Scientist: A phenylalanine sits among charged helix residues at this site on ParE, a plasmid stabilization system protein from Acidaminobacter. The target is: MDNTFTIEYLPLAEEDIKTIFDYIRIDDPNTAVKILDQFDKKIDLLTNFPYMGAVPRDPYIAQMKYRFLVVETFLVFYVVMEELNKVEIRRVFNSKQKYDAFL

The starting antibody Fv is: VH: EVQLQQSGAELVRAGSSVKMSCKASGYTFTNKAINWVKQRPGQGLEWIGYIRPSNGETKYNEKFKGKTTLTVDKSSSTAYMQLRSLTSEDSAVYFCARGLRRILPDPFDYWGQGTTLTVSS VL: DIQMTQTTSSLSASLGDRVTISCRASQDIDNYLNWYQQKPDGTVKLLIYYASILHSGVPSRFSGSGSGTDYSLTISNLEQEDIATYFCQQSYELPLTFGGGTKLEIK

Computed backbone of the complex, before any changes:
Amino acid sequence: MDNTFTIEYLPLAEEDIKTIFDYIRIDDPNTAVKILDQFDKKIDLLTNFPYMGAVPRDPYIAQMKYRFLVVETFLVFYVVMEELNKVEIRRVFNSKQKYDAFL
Amino acid sequence: EVQLQQSGAELVRAGSSVKMSCKASGYTFTNKAINWVKQRPGQGLEWIGYIRPSNGETKYNEKFKGKTTLTVDKSSSTAYMQLRSLTSEDSAVYFCARGLRRILPDPFDYWGQGTTLTVSS
Amino acid sequence: DIQMTQTTSSLSASLGDRVTISCRASQDIDNYLNWYQQKPDGTVKLLIYYASILHSGVPSRFSGSGSGTDYSLTISNLEQEDIATYFCQQSYELPLTFGGGTKLEIK
């Protein structure tokens, strides 16, 4: 109703985060938990600041209205659906991945 | 300071229904799931289910499916649990509890004070 | 459903003691194991999650350990405020399930 946005995750974004957690916790469970906390903390900011994420330089990705947050070495791709007052978390990739094919 | 404030004790007749509330404050209500837990006197804890306030998605323990309905009111930051067709087996303390994280099955980091339900025959 | 077993339902210990509470899962739960404290007045607090991670604000005398099916909560240097019932809970799969609880009393 006000300027606050509802945060929703696509199933693929949930799977991406779970995969990251499962990979890291094999060797470093404390770091894996800390990264989940960082994802939650940064994504929660989108409730009040939905446009705080960067716009990708790739014109195809930018054309699709994607923005992203940086969490450690990971990129959280999302879109703002202003008419629904919703932020939709679409994918999470390592910054070293070639993610444009998967968006 | 995250708080979950539950409605007061209920004394109800067998066969009727009851609806109890859990008002959240100190955080963005739509960002965390609300879980419900049953505790019979002197016994352990049973998970009833959760609701995601953002979209109304629910998951129920199969044991409680058909017995319970979980709902939310986003405008008042309040979660509700309705129990129907009450029997003496439903007499218990019922807790609401917030999930720590949005995505993974996670611990419950904050709990309400509990609502005592007594079902009389 | 995954069954969680706390075989010790009640423990008595003295102030300053080290106490260990055990919890066993009916299958491997991959460290998705949480510990809760329920005080005599009924209030419930999270102590430990993911088997060994101390929740914010919980005293360091609490620690968790274990893997696979066998987990433990340890309280070192027992204090009066530690009188409570302690529950383990698995968060590996739905439905979420709790152990039967271990009531801790101080002599």
């Amino acid at each position: 109703m006000d300027n606050t946005f509802t945060i929703e995750y696509l199933p693929l974004a949930e799977e991406d985060i779970k995969t990251i957690f499962d990979y890291i916790r094999i060797d470093d469970p404390n770091t894996a938990v800390k990264i989940l906390d960082q994802f939650d903390k940064k994504i929660d900011l989108l409730t009040n600041f939905p446009y705080m994420g960067a716009v990708p330089r790739d014109p195809y990705i930018a054309q699709m209205k994607y923005r992203f947050l940086v969490v450690e070495t990971f990129l959280v791709f999302y879109v703002v659906m202003e008419e629904l007052n919703k932020v939709e978390i679409r994918r999470v990739f390592n910054s070293k991945q070639k993610y444009d094919a998967f968006l | 300071e995250v708080q979950l404030q539950q409605s007061g004790a209920e004394l109800v007749r067998a066969g009727s229904s009851v609806k109890m509330s859990c008002k959240a404050s100190g955080y963005t209500f739509t960002n965390k799931a609300i879980n419900w837990v049953k505790q019979r006197p002197g016994q352990g804890l049973e998970w009833i289910g959760y609701i995601r306030p953002s979209n109304g998605e629910t998951k129920y323990n199969e044991k409680f499916k058909g017995k319970t309905t979980l709902t939310v009111d986003k405008s008042s930051s309040t979660a509700y649990m309705q129990l129907r067709s009450l029997t003496s087996e439903d007499s218990a303390v019922y807790f609401c509890a917030r999930g720590l994280r949005r995505i993974l099955p996670d611990p419950f980091d904050y709990w309400g004070q509990g609502t005592t339900l007594t079902v009389s025959s | 459903d995954i069954q969680m077993t706390q075989t010790t339902s009640s423990l008595s210990a003295s102030l300053g003691d080290r106490v260990t509470i055990s919890c066993r899962a009916s299958q491997d739960i991959d460290n998705y194991l949480n510990w809760y404290q329920q005080k005599p007045d009924g209030t419930v607090k999270l102590l430990i999650y993911y088997a060994s991670i101390l929740h914010s604000g919980v005293p360091s005398r609490f620690s968790g350990s274990g893997s696979g099916t066998d987990y433990s909560l340890t309280i070192s240097n027992l204090e009066q405020e530690d009188i409570a019932t302690y529950f383990c809970q698995q968060s590996y799969e739905l439905p979420l399930t709790f152990g039967g609880g271990t009531k801790l009393e101080i002599k």

Colleague: That is target F21, numbering sequentially along each chain, antibody included. All structures and effects here are computational predictions for the interface, not measurements.

Scientist: What follows from VH N to S at position 55, L to F at 100 and R to G at 101, with VL Y to I at 49?

Colleague: Predicted affinity falls. VH F100 reaches target V33, but G101 gives up arginine's salt bridge to target D37 and packing against L36, a plausible cause.

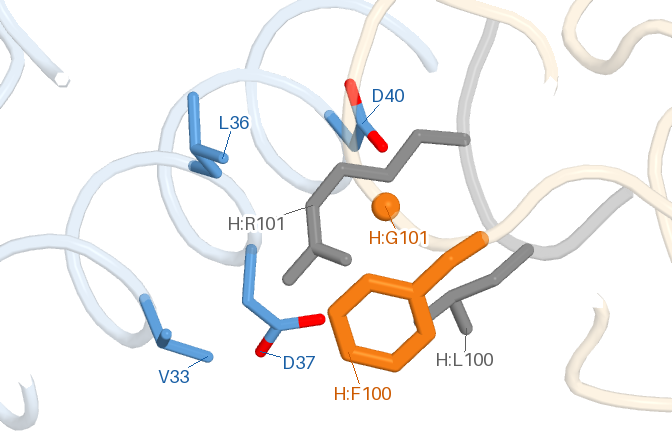
VH R to G at 101 and L to F at 100 (old gray, new orange), with target V33, L36 and D37 (blue). Dashes in these pictures mark polar contacts in a single prediction; the text follows the consensus of the predictions, so the two can differ.

Scientist: And VH S to T at position 54, N to M at 55 and I to V at 103, with VL Y to N at 32?

Colleague: This design is a far poorer predicted binder. VL Y32 originally lies against target F21 and R25, but no reliable pose emerges to show which mutation hurts.

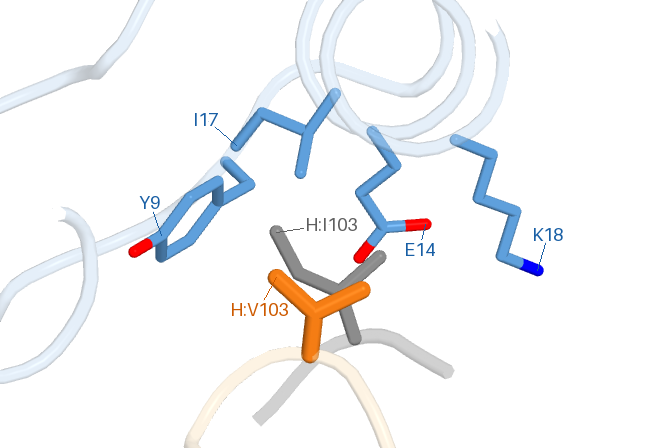
VH I to V at 103, with target Y9, E14 and I17.

Scientist: What about VH N to S at position 55, R to M at 102 and I to V at 103, with VL Y to E at 92?

Colleague: It is predicted to bind more tightly and becomes the best design so far. VH M102 loses arginine's hydrogen bond to the target I7 backbone but still meets Y9, while VH V103 keeps target Y9, E14 and I17. VH S55 loosens contact with target E8, and VL 92 still has no stable partner. Methionine may suit its partly nonpolar surroundings, but no mutation is isolated.

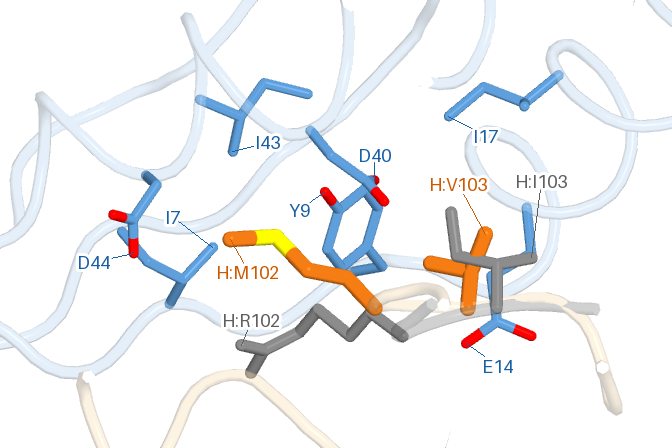
VH R to M at 102 and I to V at 103, with target I7, Y9 and E14.

Scientist: Building on that, VL D to N at position 30?

Colleague: It is predicted to be neutral, so aspartate stays. The backbone hydrogen bond with target R25 survives, and the lost salt bridge apparently adds little.

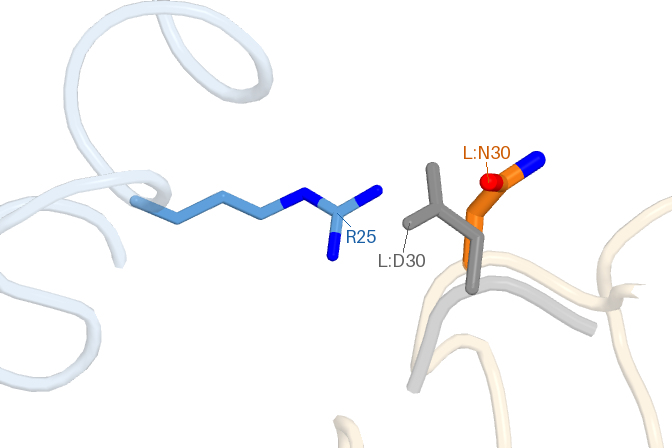
VL D to N at 30, with target R25.

Scientist: VH N to D at position 31, V to L at 103 and L to A at 104, with VL Y to F at 32?

Colleague: Predicted affinity falls sharply, and the pose is uncertain. Alanine probably cannot replace VH L104 against target K18, F21 and L36, and phenylalanine lacks the hydroxyl of VL Y32, which hydrogen-bonds to target K18 and D22.

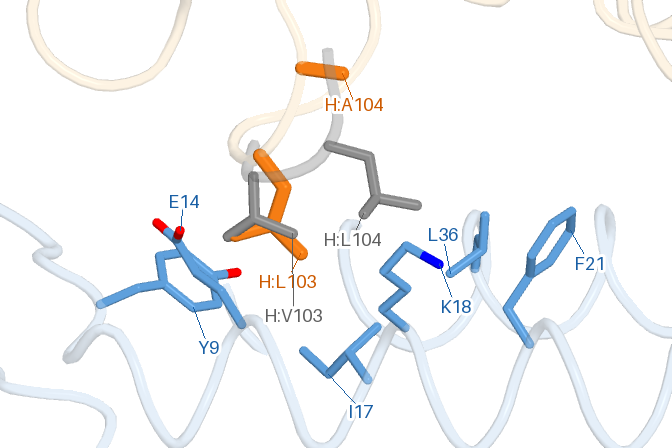
VH V to L at 103 and L to A at 104, with target Y9, F21 and L36.

Scientist: How about VH K to R at position 32 and G to S at 99?

Colleague: The calculation favors the pair, and both carry forward. Where lysine only grazes target D40, VH R32 forms a salt bridge with target D44, so arginine's broad charged group may fit this acidic patch better. VH M102 gains contact with target D40, while VH 99 still has no lasting contact.

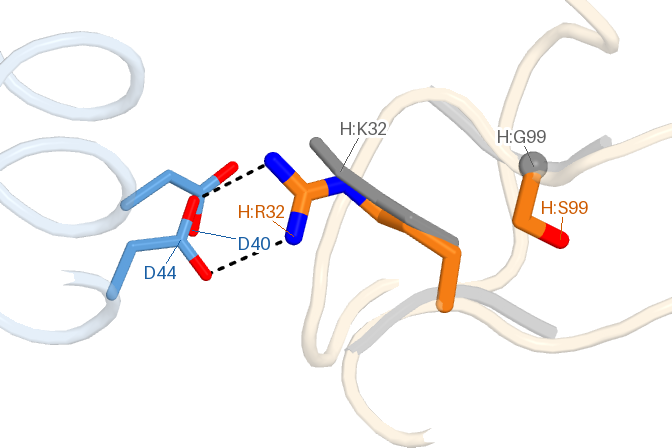
VH K to R at 32 and G to S at 99, with target D40 and D44.

Scientist: And VH D to G at position 106?

Colleague: Predicted affinity rises, giving a new best design so far. Neither residue steadily touches the target. Glycine may let the loop adjust: VH L104 gains packing against target F21, although VL Y32 loses its hydrogen bond to target K18 and VL D30 nears the like-charged target D22.

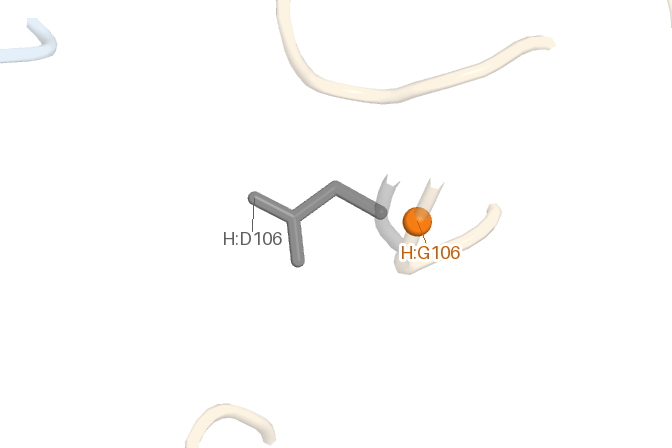
VH D to G at 106, with no target residue close enough to draw.

Scientist: VH L to R at position 104, with VL D to K at 30, Y to R at 49 and Y to T at 50?

Colleague: That is predicted to be strongly deleterious, with no dependable pose. The leucine and tyrosines together cover target F21 and V33, a nonpolar surface that charged or small replacements probably suit poorly.

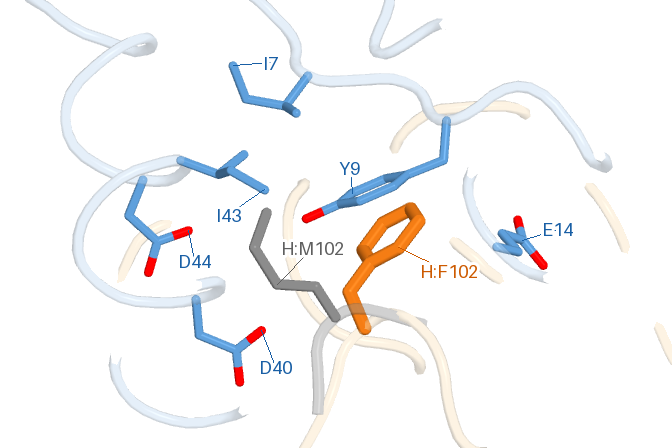
VH M to F at 102, with target I7, Y9, D40 and I43.

Scientist: Going back to the design that comes just before that one, what of VH T to N at position 30 and M to F at 102?

Colleague: It is predicted to bind much more weakly than the same best design so far. VH 30 only brushes target T6 either way. Flexible methionine spans target I7, Y9, D40 and I43, whereas the rigid ring keeps only Y9, which may contribute.

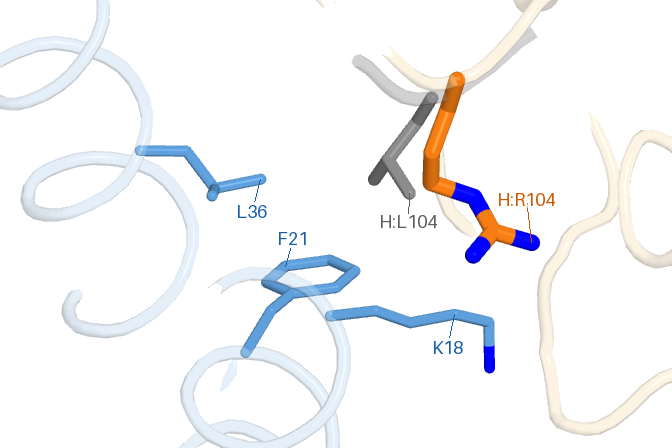
VH L to R at 104, laid onto the earlier design's pose, with target K18, F21 and L36.

Scientist: What about VH M to Y at position 102 and L to I at 104?

Colleague: The calculation disfavors it. Of the old packing partners, VH Y102 retains only target Y9, and VH I104 only target F21. Hydrogen bonds from VH N31 to target D44 and VH S54 to target I7 also disappear.

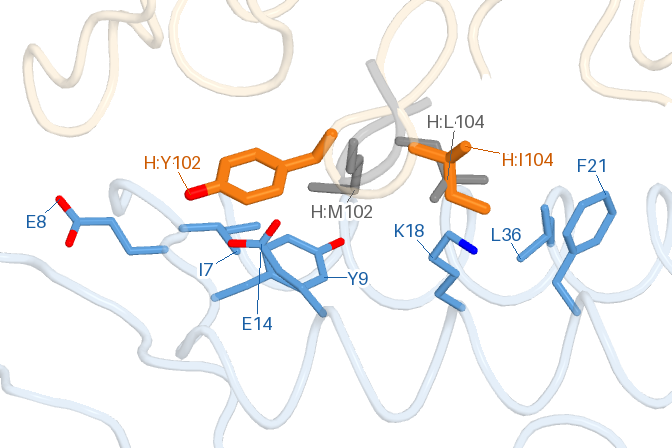
VH M to Y at 102 and L to I at 104, with target Y9, K18 and F21.

Scientist: VL I to V at position 53?

Colleague: Predicted affinity hardly changes, and isoleucine stays. The shorter valine keeps target V33 but loses P29 and N30, suggesting those contacts are dispensable.

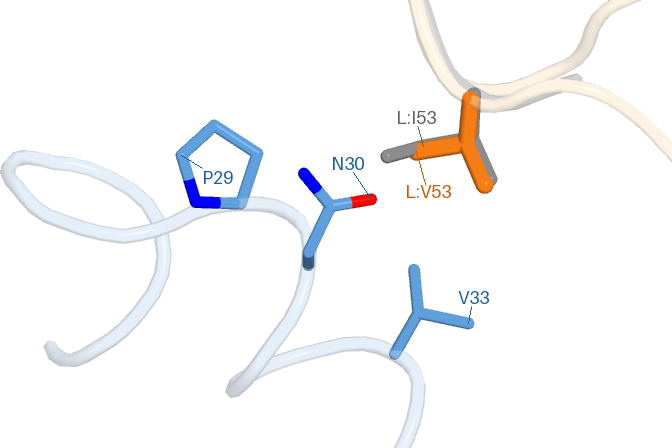
VL I to V at 53, with target P29, N30 and V33.

Scientist: VH S to V at position 54 and M to Y at 102?

Colleague: The pair is predicted to be neutral and is not kept. VH V54 trades the hydrogen bond to target I7 for packing against T6, and VH Y102 meets target Y9 and E14. A ring at 102 thus seems tolerable in some contexts.

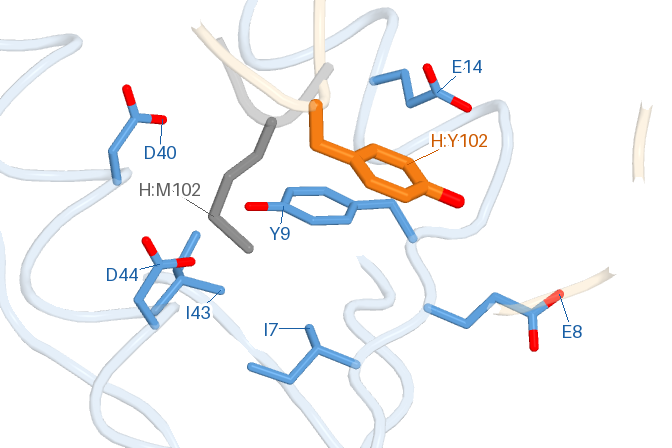
VH M to Y at 102, with target Y9 and E14.

Scientist: And VL Y to R at position 50 and I to P at 53?

Colleague: This is a much poorer predicted binder. VL R50 keeps target V33 but loses F21, and proline gives up target P29, N30 and V33. Lost aromatic packing or a constrained backbone could be responsible.

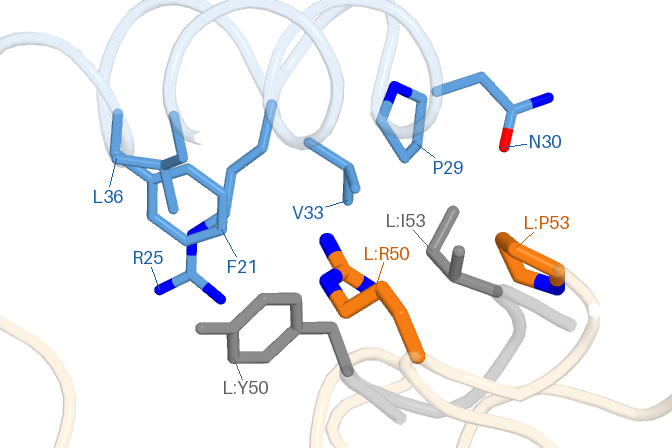
VL Y to R at 50 and I to P at 53, with target F21, P29 and V33.

Scientist: VH R to F at position 52, with VL Y to K at 50?

Colleague: Predicted affinity falls steeply. The new pose is unreliable, but the mutations remove both the arginine paired with target E14 and the ring against target F21; either may matter.

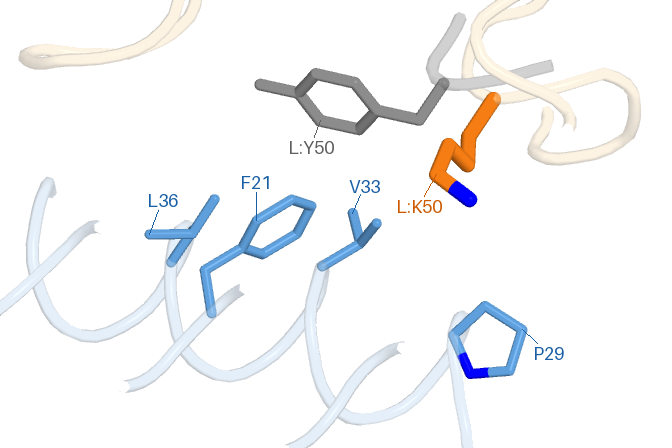
VL Y to K at 50, with target F21 and V33.

Scientist: VH T to V at position 28 and V to A at 103?

Colleague: The design is predicted to bind more weakly. VH 28 still skims target T47, and alanine keeps target Y9 and E14 while adding I17, so local contacts don't explain it. VH L104 does lose target F21, perhaps an indirect cost.

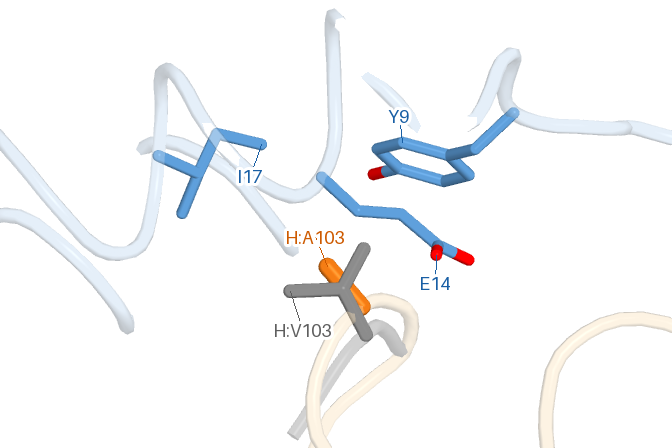
VH V to A at 103, with target Y9, E14 and I17.

Scientist: What does VH R to A at position 101 do alone?

Colleague: It is predicted to be deleterious. Packing against target L36 remains, but the salt bridges to D37 and D40 vanish. VH R32 switches to those acids from target D44, possibly compensating in part.

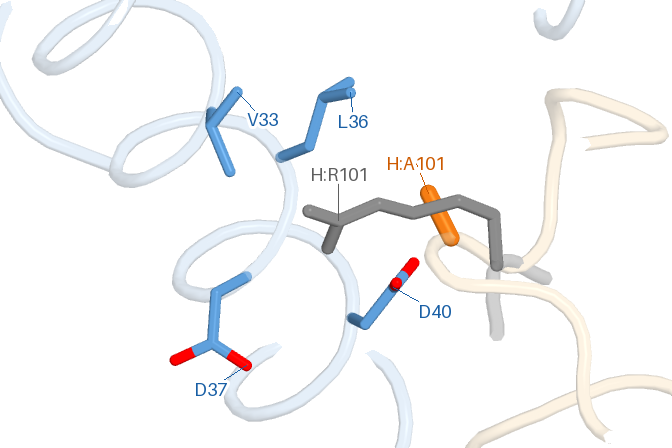
VH R to A at 101, with target L36, D37 and D40.

Scientist: And VH R to N at position 101?

Colleague: The calculation strongly disfavors it. Asparagine keeps target L36 and hydrogen-bonds to D40, but lacks the charge. VH M102 also loses target I7 and D40, which may explain the larger cost than with alanine.

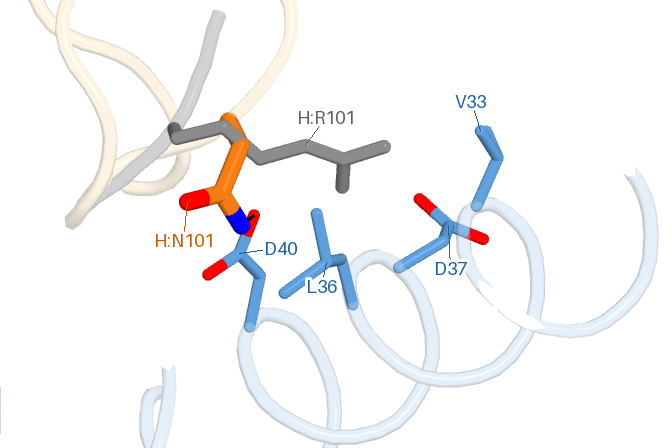
VH R to N at 101, with target L36, D37 and D40.

Scientist: VH M to Q at position 102?

Colleague: Predicted binding is about the same, so methionine stays. Glutamine loses target I7 but keeps Y9, D40 and I43, adding hydrogen bonds to Y9, D44 and the D40 backbone. This mixed surface appears to accept either flexible side chain.

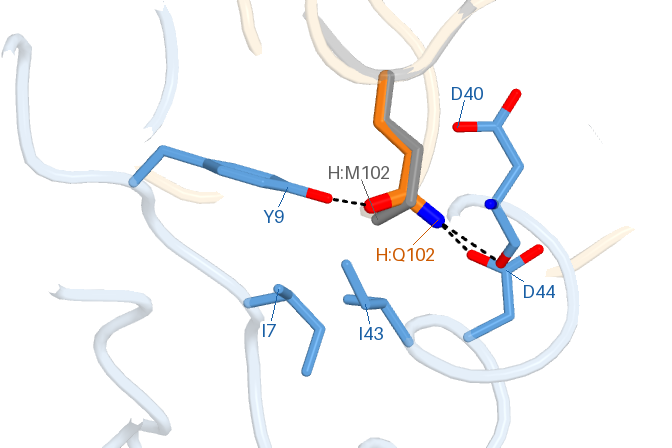
VH M to Q at 102, with target Y9, D40, I43 and D44.

Scientist: Which design is best overall?

Colleague: The one carrying VH R32, S55, S99, M102, V103 and G106 with VL E92, a far better predicted binder than the start: VH: EVQLQQSGAELVRAGSSVKMSCKASGYTFTNRAINWVKQRPGQGLEWIGYIRPSSGETKYNEKFKGKTTLTVDKSSSTAYMQLRSLTSEDSAVYFCARSLRMVLPGPFDYWGQGTTLTVSS VL: DIQMTQTTSSLSASLGDRVTISCRASQDIDNYLNWYQQKPDGTVKLLIYYASILHSGVPSRFSGSGSGTDYSLTISNLEQEDIATYFCQQSEELPLTFGGGTKLEIK

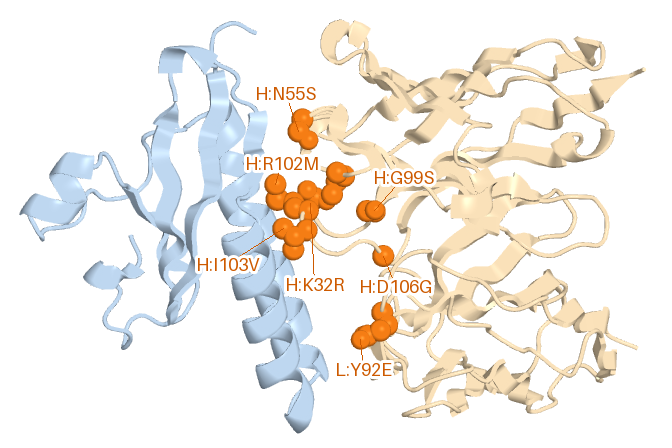
The final complex, target pale blue and binder pale orange, with side chains that differ from the start as orange spheres.

Scientist: So what does this target want?

Colleague: The predictions favor arginines facing its acids, most clearly VH R101 at target D37 and D40, and probably VH R32 at target D44 and VH R52 at target E14. They favor flexible methionine or glutamine at VH 102, and glycine over aspartate at VH 106. Combined mutations suggest keeping valine at VH 103, and covering target F21 and V33 with VH L104 and the rings of VL Y32 and Y50. Avoid short, uncharged residues at VH 101 and, more tentatively, charges against that nonpolar patch.